# A nanobody for Cas2

The target is Cas2, a bacterial CRISPR-associated endoribonuclease.

Target sequence: MRIVLFFDLPVTTKVARRHYTRFHAFLLRDGYDMLQFSVYSRLCNGMDQSQKHLVRIEQNLPPEGSIRTLCLTDKQFGRMQHWIGAPTQHEKKVTSQQLILL

The binder is a 125-residue nanobody with binding loops CDR1, CDR2 and CDR3.

Starting sequence: QVQLVESGGGSVQAGGSLRLSCAASGNISNIFAMGWFRQGPGKEREGVASIIIRDGSTYYTDSVKGRFTISQDNAKNTIYLQMNSLKPEDTAMYFCAGMAIPIDIVLDDDLYTYWGRGTQVTVSS

Predicted complex (target, then binder):
């Protein structure tokens, strides 16, 4: 199971940029891999682990912006297509054999 | 995970030159900008120079303009800081840093996520 997180956070003020950086740092500490700017994924072992990570997101929300999450199966995540660019090391390690089949 | 490794620090007399290097490895495709920061004795850390990786745009703090030059070698995933006309005030621990936020405010250390361990630069009178 994977949590995929998307955000659109304001960057117009110094305070807003500090909130952005703190949220980014939190996601990395909580085991998320940055797929591309503002898009992250985390591998979770079952529903209980995914719920713990969702609770931690709620506890670390910045005061403004848009943050969305989607939970995917490993099969659904492995079907992600790469039209331009290269997969991250995390994607290569977990899904490299499946990329050929999608 | 991004690793940043600085090299090239040392001692030099005032008016001399040093060249710092910072090699980046790991998940570096998500780095928007890289920069050099410094912390002198009893001072807060300050931005020195930064470069936006995609387009090569460079930024400098006023106290180093005309003396320091930041550059990149993207084939080696390395940035450099050429420091000329060094002054005793330039004595500091110099840190390489990487920024994952795609905005062009690149001298604010609050916006940098990845940090090297630093390399000491000492400029004697």
């Amino acid at each position: 199971m994977r949590i995929v997180l998307f955000f659109d956070l304001p960057v117009t003020t110094k305070v807003a940029r500090r909130h952005y950086t703190r949220f980014h740092a939190f996601l990395l500490r909580d085991g998320y891999d940055m797929l591309q700017f503002s898009v992250y994924s985390r591998l979770c072992n079952g529903m209980d682990q995914s719920q713990k990570h969702l609770v931690r997101i709620e506890q670390n929300l910045p005061p403004e912006g848009s943050i969305r999450t989607l939970c995917l199966t490993d099969k659904q995540f492995g079907r992600m297509q790469h039209w331009i660019g290269a997969p991250t090391q995390h994607e290569k390690k977990v899904t490299s054999q499946q990329l050929i089949l999608l | 995970q991004v690793q940043l490794v600085e090299s090239g620090g040392g001692s030099v007399q005032a008016g001399g030159s040093l060249r710092l290097s910072c090699a980046a490895s790991g998940n570096i495709s998500n780095i928007f900008a890289m920069g050099w920061f410094r912390q002198g004795p009893g001072k807060e850390r300050e931005g020195v120079a930064s470069i936006i990786i995609r387009d090569g745009s460079t930024y400098y703090t006023d106290s180093v303009k005309g003396r320091f030059t930041i550059s990149q070698d993207n084939a080696k995933n390395t940035i450099y800081l050429q420091m000329n006309s060094l002054k005793p005030e330039d004595t500091a621990m110099y840190f390489c840093a990487g920024m994952a936020i795609p905005i062009d405010i690149v001298l604010d250390d609050d916006l940098y996520t990845y940090w090297g361990r630093g390399t000491q630069v000492t400029v004697s009178s």

The site on Cas2 comprises helical residues Lys14, Arg17, Tyr20, Thr21, His24 and Leu28, strand residue Met34, and loop residues Val11 and Phe37. Numbering is sequential along each chain and follows no antibody scheme. All structures and binding outcomes here are computed, not measured.

Each variant carries substitutions in the parent, the best nanobody so far. The starting design has no reliable placement on Cas2, so its residues have no known contacts.

## CDR3 and CDR1

Does p.Leu111Trp, a larger aromatic side chain in CDR3, outperform the parent at binding?

Result: No, it is predicted to underperform. Its placement is uncertain too, leaving no contacts to explain why.

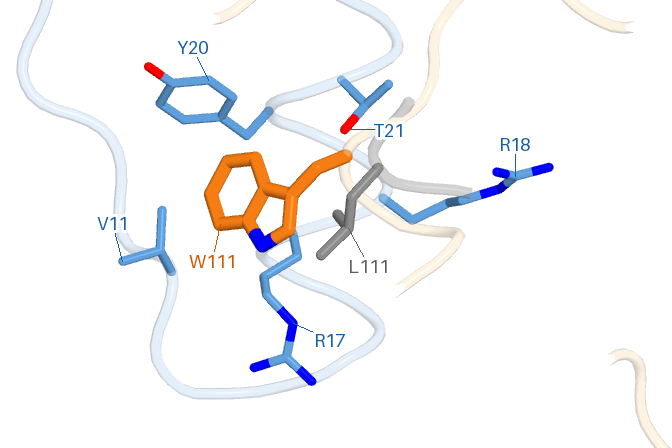
p.Leu111Trp near Cas2 Val11, Arg17, Arg18, Tyr20 and Thr21, with the old side chain gray, the new one orange and target residues blue. Each close-up shows one of several predicted models, with close polar atoms joined by dashes; the discussion ignores those that don't recur across predictions.

Would I regret ordering p.Ile103Thr, which makes a CDR3 side chain smaller and more polar?

Result: Probably; predicted binding gets worse. The nanobody still finds no dependable position, and the parent stays.

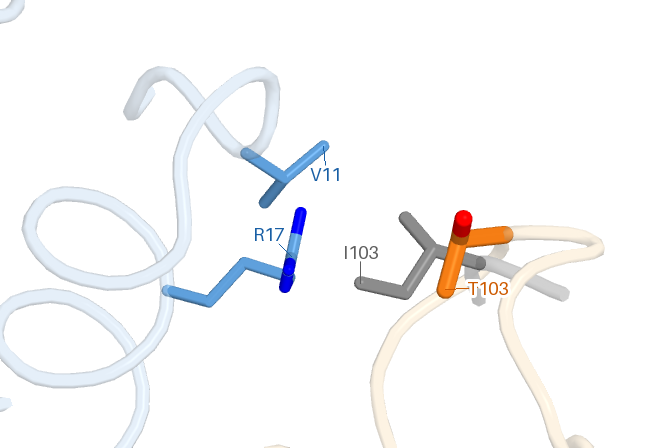
p.Ile103Thr near Cas2 Val11 and Arg17.

Does p.Leu111Lys, which adds a positive charge to CDR3, enhance binding?

Result: No, it reduces modelled binding. Repulsion from the site's basic residues is conceivable, but no trustworthy pose supports it.

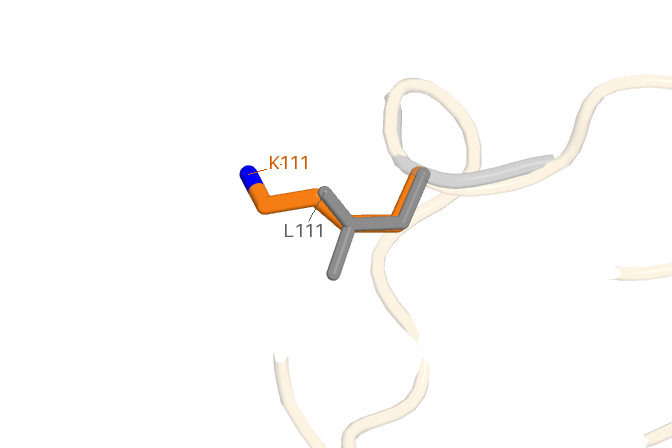
p.Leu111Lys, with the old binder laid onto the new pose and no target residue close enough to draw.

Does p.Asp110Thr, which removes a negative charge from CDR3, damage the interface?

Result: No, predicted binding holds about level. Placement remains unresolved, and the substitution is not kept.

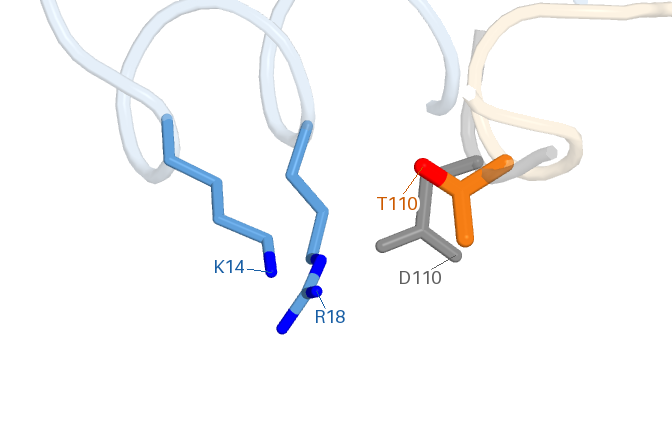
p.Asp110Thr near Cas2 Lys14 and Arg18.

Does p.Leu111Phe, a flat hydrophobic ring in CDR3, outperform the parent?

Result: No, it is expected to bind less well. Like tryptophan here, phenylalanine yields no credible pose.

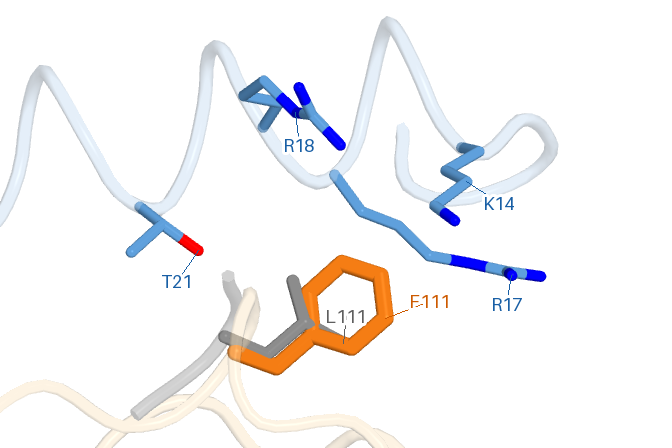
p.Leu111Phe near Cas2 Lys14, Arg17, Arg18 and Thr21.

Would I regret combining p.Ile101Leu, p.Ile105Ser and p.Asp110Ala, which reshape one CDR3 side chain and shorten two?

Result: Probably; computed binding declines. With no settled interface, the loss cannot be traced to any one substitution.

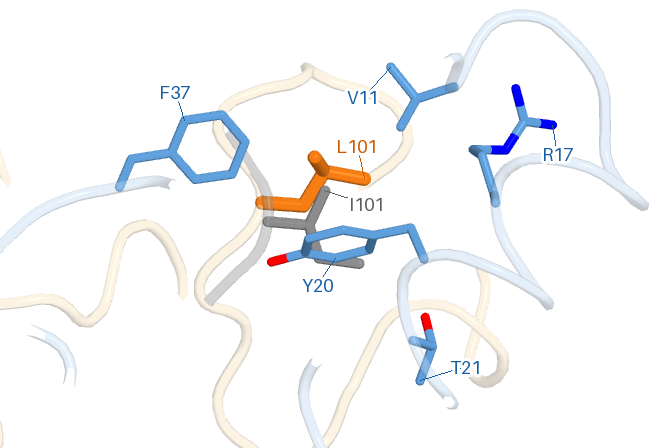
p.Ile101Leu near Cas2 Val11, Arg17, Tyr20, Thr21 and Phe37.

Does p.Asn30Asp in CDR1, with p.Ile101Val and p.Leu111Tyr in CDR3, enhance binding?

Result: No, predicted binding falls. Another aromatic at 111 accompanies a loss, although it has companions here and the pose is unreliable.

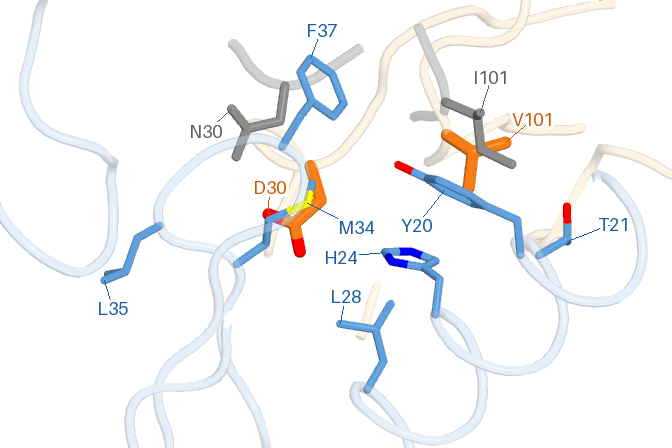
p.Asn30Asp and p.Ile101Val near Cas2 Tyr20, His24, Leu28, Met34 and Phe37.

Do p.Ile105Leu, p.Asp110Arg and p.Leu111Tyr, which include a charge reversal in CDR3, damage the interface?

Result: Yes, modelled binding suffers. Arginine may be unwelcome near a basic site, but the placement is too doubtful to tell. The starting design remains the parent.

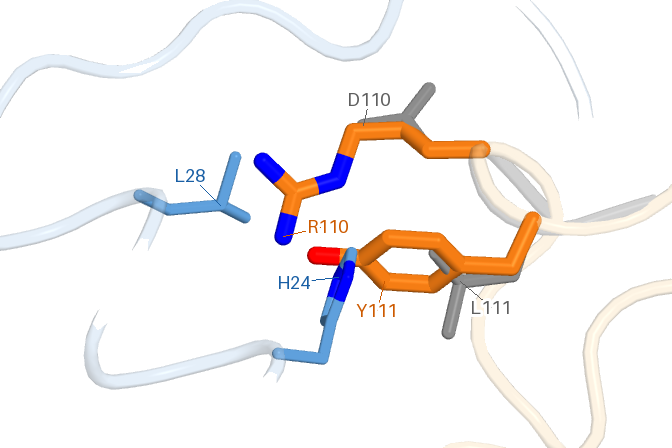
p.Asp110Arg and p.Leu111Tyr near Cas2 His24 and Leu28, with the old binder laid onto the new pose.

Does p.Phe32Trp, a larger ring in CDR1, with the smaller CDR3 side chains of p.Ile103Thr and p.Ile105Val, outperform the parent?

Result: Yes, it is predicted to bind better and becomes the parent. A defined pose emerges: Trp32 rests against the target's Phe37, Val105 lies against its Arg17, and Thr103 just grazes that arginine. Aromatic contact may help anchor the nanobody, but no substitution earns individual credit; p.Ile103Thr alone was unfavorable.

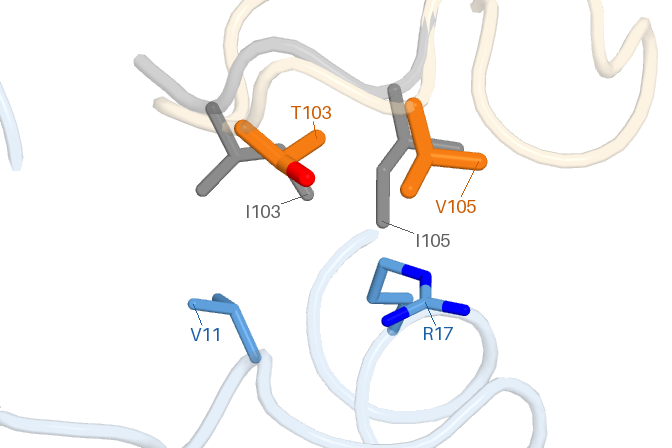
p.Ile103Thr and p.Ile105Val near Cas2 Val11 and Arg17.

## Around the target's Arg17, Met34 and Lys14

Would I regret p.Leu111Asp, which replaces a CDR3 leucine now lying against the target's Arg17?

Result: No, predicted binding improves, and it is carried forward. Asp111 keeps the contact and adds a salt bridge to Arg17, suggesting that a negative charge suits this spot better than the rings or lysine tried earlier.

Other contacts shift as well. The binder's Thr103 meets Cas2 Val11, Asp108 forms a salt bridge with Cas2 Lys14, and Asp110 leans on that lysine while losing its bridge to Cas2 Arg18. Hydrogen bonds from the binder's Asn27 and Asn30 to the target's Asp33 and Met34 backbone, respectively, disappear.

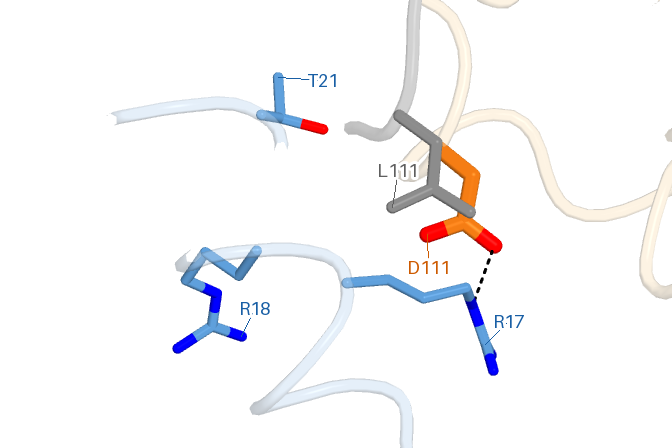
p.Leu111Asp near Cas2 Arg17, Arg18 and Thr21.

Does p.Asn30Leu, at a CDR1 position touching the target's Met34, enhance binding?

Result: Yes, it enhances modelled binding and joins the parent. Leu30 contacts both Met34 and Leu28 of Cas2. A nonpolar side chain probably matches this greasy pair better than an amide does.

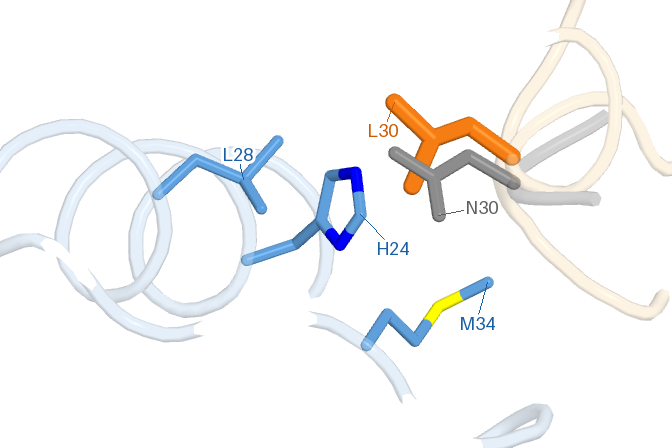
p.Asn30Leu near Cas2 His24, Leu28 and Met34.

Does p.Asp108Trp, replacing a CDR3 aspartate that pairs with the target's Lys14, damage the interface?

Result: Yes, predicted binding suffers greatly, and the variant is dropped. The nanobody no longer has a dependable placement. Tryptophan cannot make the salt bridge, and its bulk may also disturb the loop.

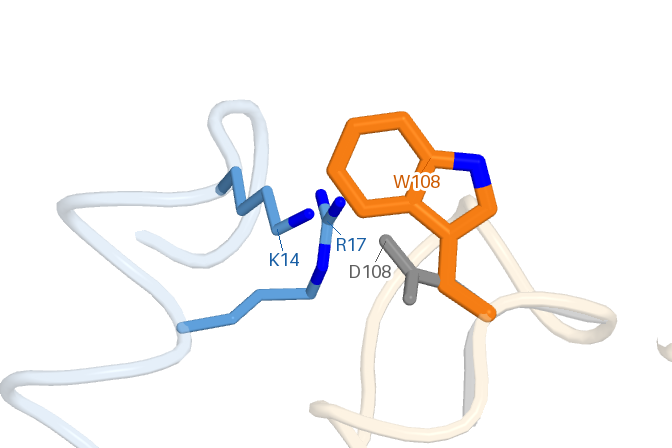
p.Asp108Trp near Cas2 Lys14 and Arg17, with the variant laid onto the earlier design's pose.

## Outside the contact surface

Does p.Ile53Thr in CDR2, with p.Met99Leu and p.Asp109Pro in CDR3, outperform the parent, where none of these positions consistently touches Cas2?

Result: Yes, it is predicted to outperform, and all three are kept. The new residues make no lasting contact either, and the binder's Ala100 loses touch with the target's His24. Contacts do not explain the gain; proline stiffening CDR3 is only a possibility.

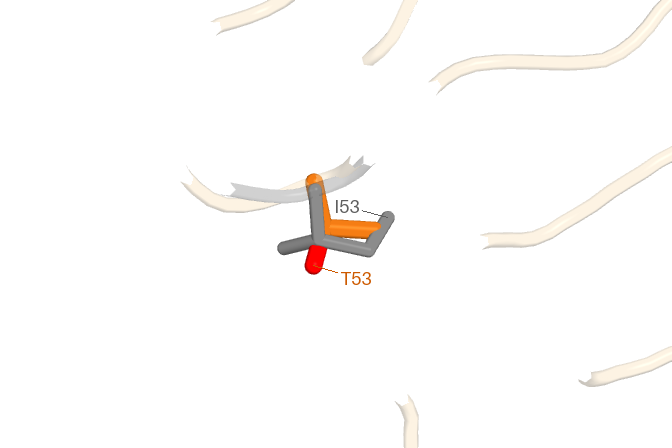
p.Ile53Thr, with no target residue close enough to draw.

## CDR3 along the target's Lys14, Arg17, Tyr20 and Phe37

Would I regret p.Ile101Tyr, p.Pro102Tyr and p.Asp110Pro? In the parent, Ile101 touches Cas2 Val11, Arg17 and Tyr20, Pro102 touches Cas2 Tyr20 and Phe37, and Asp110 has a salt bridge to Cas2 Lys14.

Result: Probably; predicted binding gets much worse. Tyr101 retains its partners, but Tyr102 loses Tyr20, and Pro110 sits against the target's Arg18 instead. The binder's Asp108 also switches from Lys14 to Arg18, while its Leu30 and Thr103 leave Cas2 Leu28 and Val11. Despite some new contacts, bulkier rings and the loss of both Lys14 bridges plausibly spoil the fit.

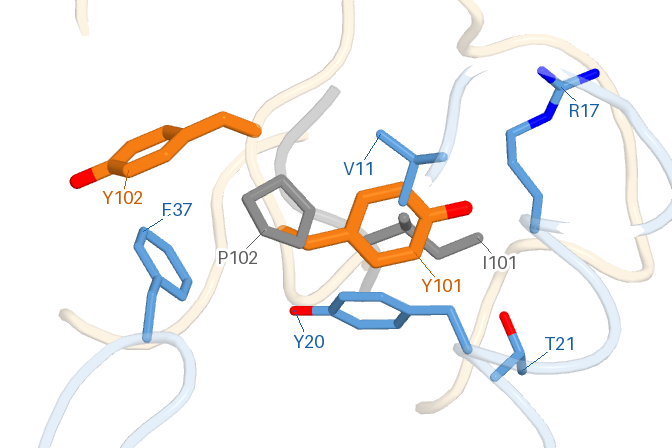
p.Ile101Tyr and p.Pro102Tyr near Cas2 Val11, Arg17, Tyr20, Thr21 and Phe37.

Do p.Ser29Arg, p.Pro102Arg and p.Asp111Asn enhance binding? Ser29, in CDR1, brushes the target's Met34 and Phe37, Pro102 meets its Tyr20 and Phe37, and Asp111 pairs with its Arg17.

Result: No, they sharply reduce computed binding. Arg29 gains a hydrogen bond to the backbone of Cas2 Ala86, but Arg102 keeps only Phe37, and Asn111 touches Arg17 without a salt bridge. The binder's Leu30, Ile101 and Thr103 lose Cas2 Leu28, Arg17 and Val11, respectively. Together, the substitutions make the nanobody more positive, which probably suits this basic site poorly.

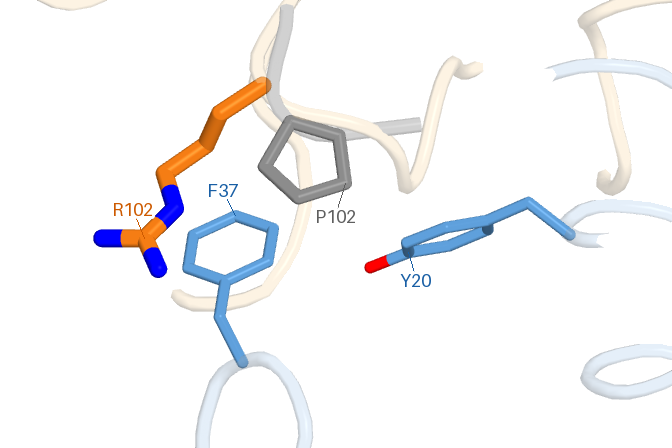
p.Pro102Arg near Cas2 Tyr20 and Phe37.

Do p.Arg54Lys, p.Pro102Lys and p.Thr103Ile damage the interface? Arg54, in CDR2, skims the target's Phe37, Pro102 rests on its Tyr20 and Phe37, and Thr103 meets its Val11 and Arg17.

Result: Yes, modelled binding suffers badly. Lys54 makes no consistent contact, Ile103 keeps both partners, and Lys102 loses Tyr20. The binder's Leu30 and Val105 also leave Cas2 Leu28 and Arg17. Every replacement of Pro102 forfeits Tyr20, suggesting that its compact ring matters, although it is never changed alone.

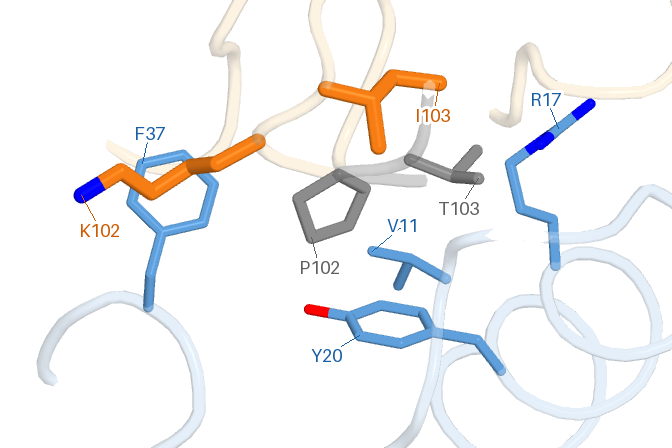
p.Pro102Lys and p.Thr103Ile near Cas2 Val11, Arg17, Tyr20 and Phe37.

Do p.Asp108Tyr, p.Asp110Pro and p.Asp111Ile outperform the parent, whose Asp108 and Asp110 pair with the target's Lys14 and whose Asp111 pairs with its Arg17?

Result: No, the variant is predicted to underperform by a wide margin. The pose becomes unreliable, probably because none of the replacements can form those salt bridges.

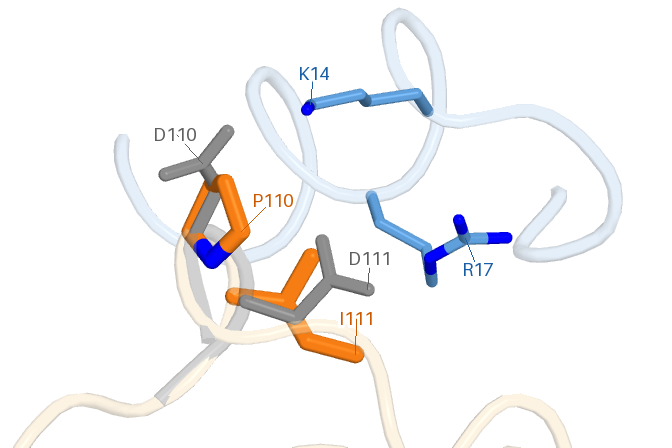
p.Asp111Ile and p.Asp110Pro near Cas2 Lys14 and Arg17, with the variant laid onto the earlier design's pose.

## What Cas2 wants from a binder

The best design carries p.Asn30Leu, p.Phe32Trp, p.Ile53Thr, p.Met99Leu, p.Ile103Thr, p.Ile105Val, p.Asp109Pro and p.Leu111Asp. It is predicted to bind far better than the starting design, with a confidently modelled interface.

Final sequence: QVQLVESGGGSVQAGGSLRLSCAASGNISLIWAMGWFRQGPGKEREGVASIITRDGSTYYTDSVKGRFTISQDNAKNTIYLQMNSLKPEDTAMYFCAGLAIPTDVVLDPDDYTYWGRGTQVTVSS

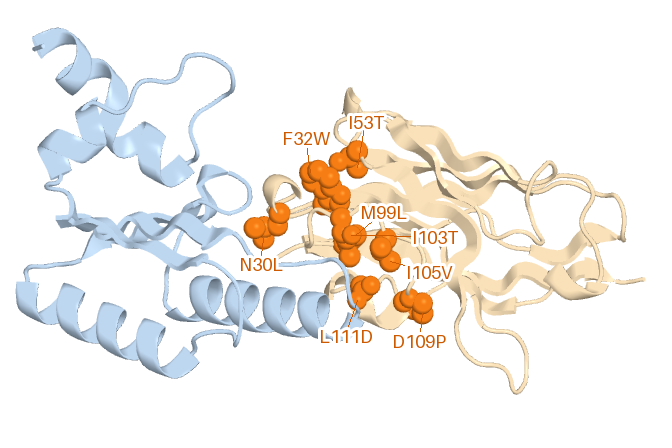
The final complex, with Cas2 pale blue, the nanobody pale orange and side chains that differ from the start as orange spheres.

The predictions favor an acidic stretch of CDR3, with Asp108 and Asp110 facing the target's Lys14 and Asp111 facing its Arg17. Beside it, they favor compact side chains: the binder's Ile101, Thr103 and Val105 gather around Cas2 Arg17, the first two also reaching Val11, while Pro102 spans Cas2 Tyr20 and Phe37. In CDR1, they favor nonpolar Leu30 against the target's Leu28 and Met34, and aromatic Trp32 against its Phe37. Support is most direct for Leu30, Asp108 and Asp111, each examined by a single substitution.

The predictions argue against removing those salt bridges, placing aromatic rings at binder positions 108 or 111, or adding positive charge to CDR3. Variants that replace Pro102 with a long or bulky side chain also fare poorly.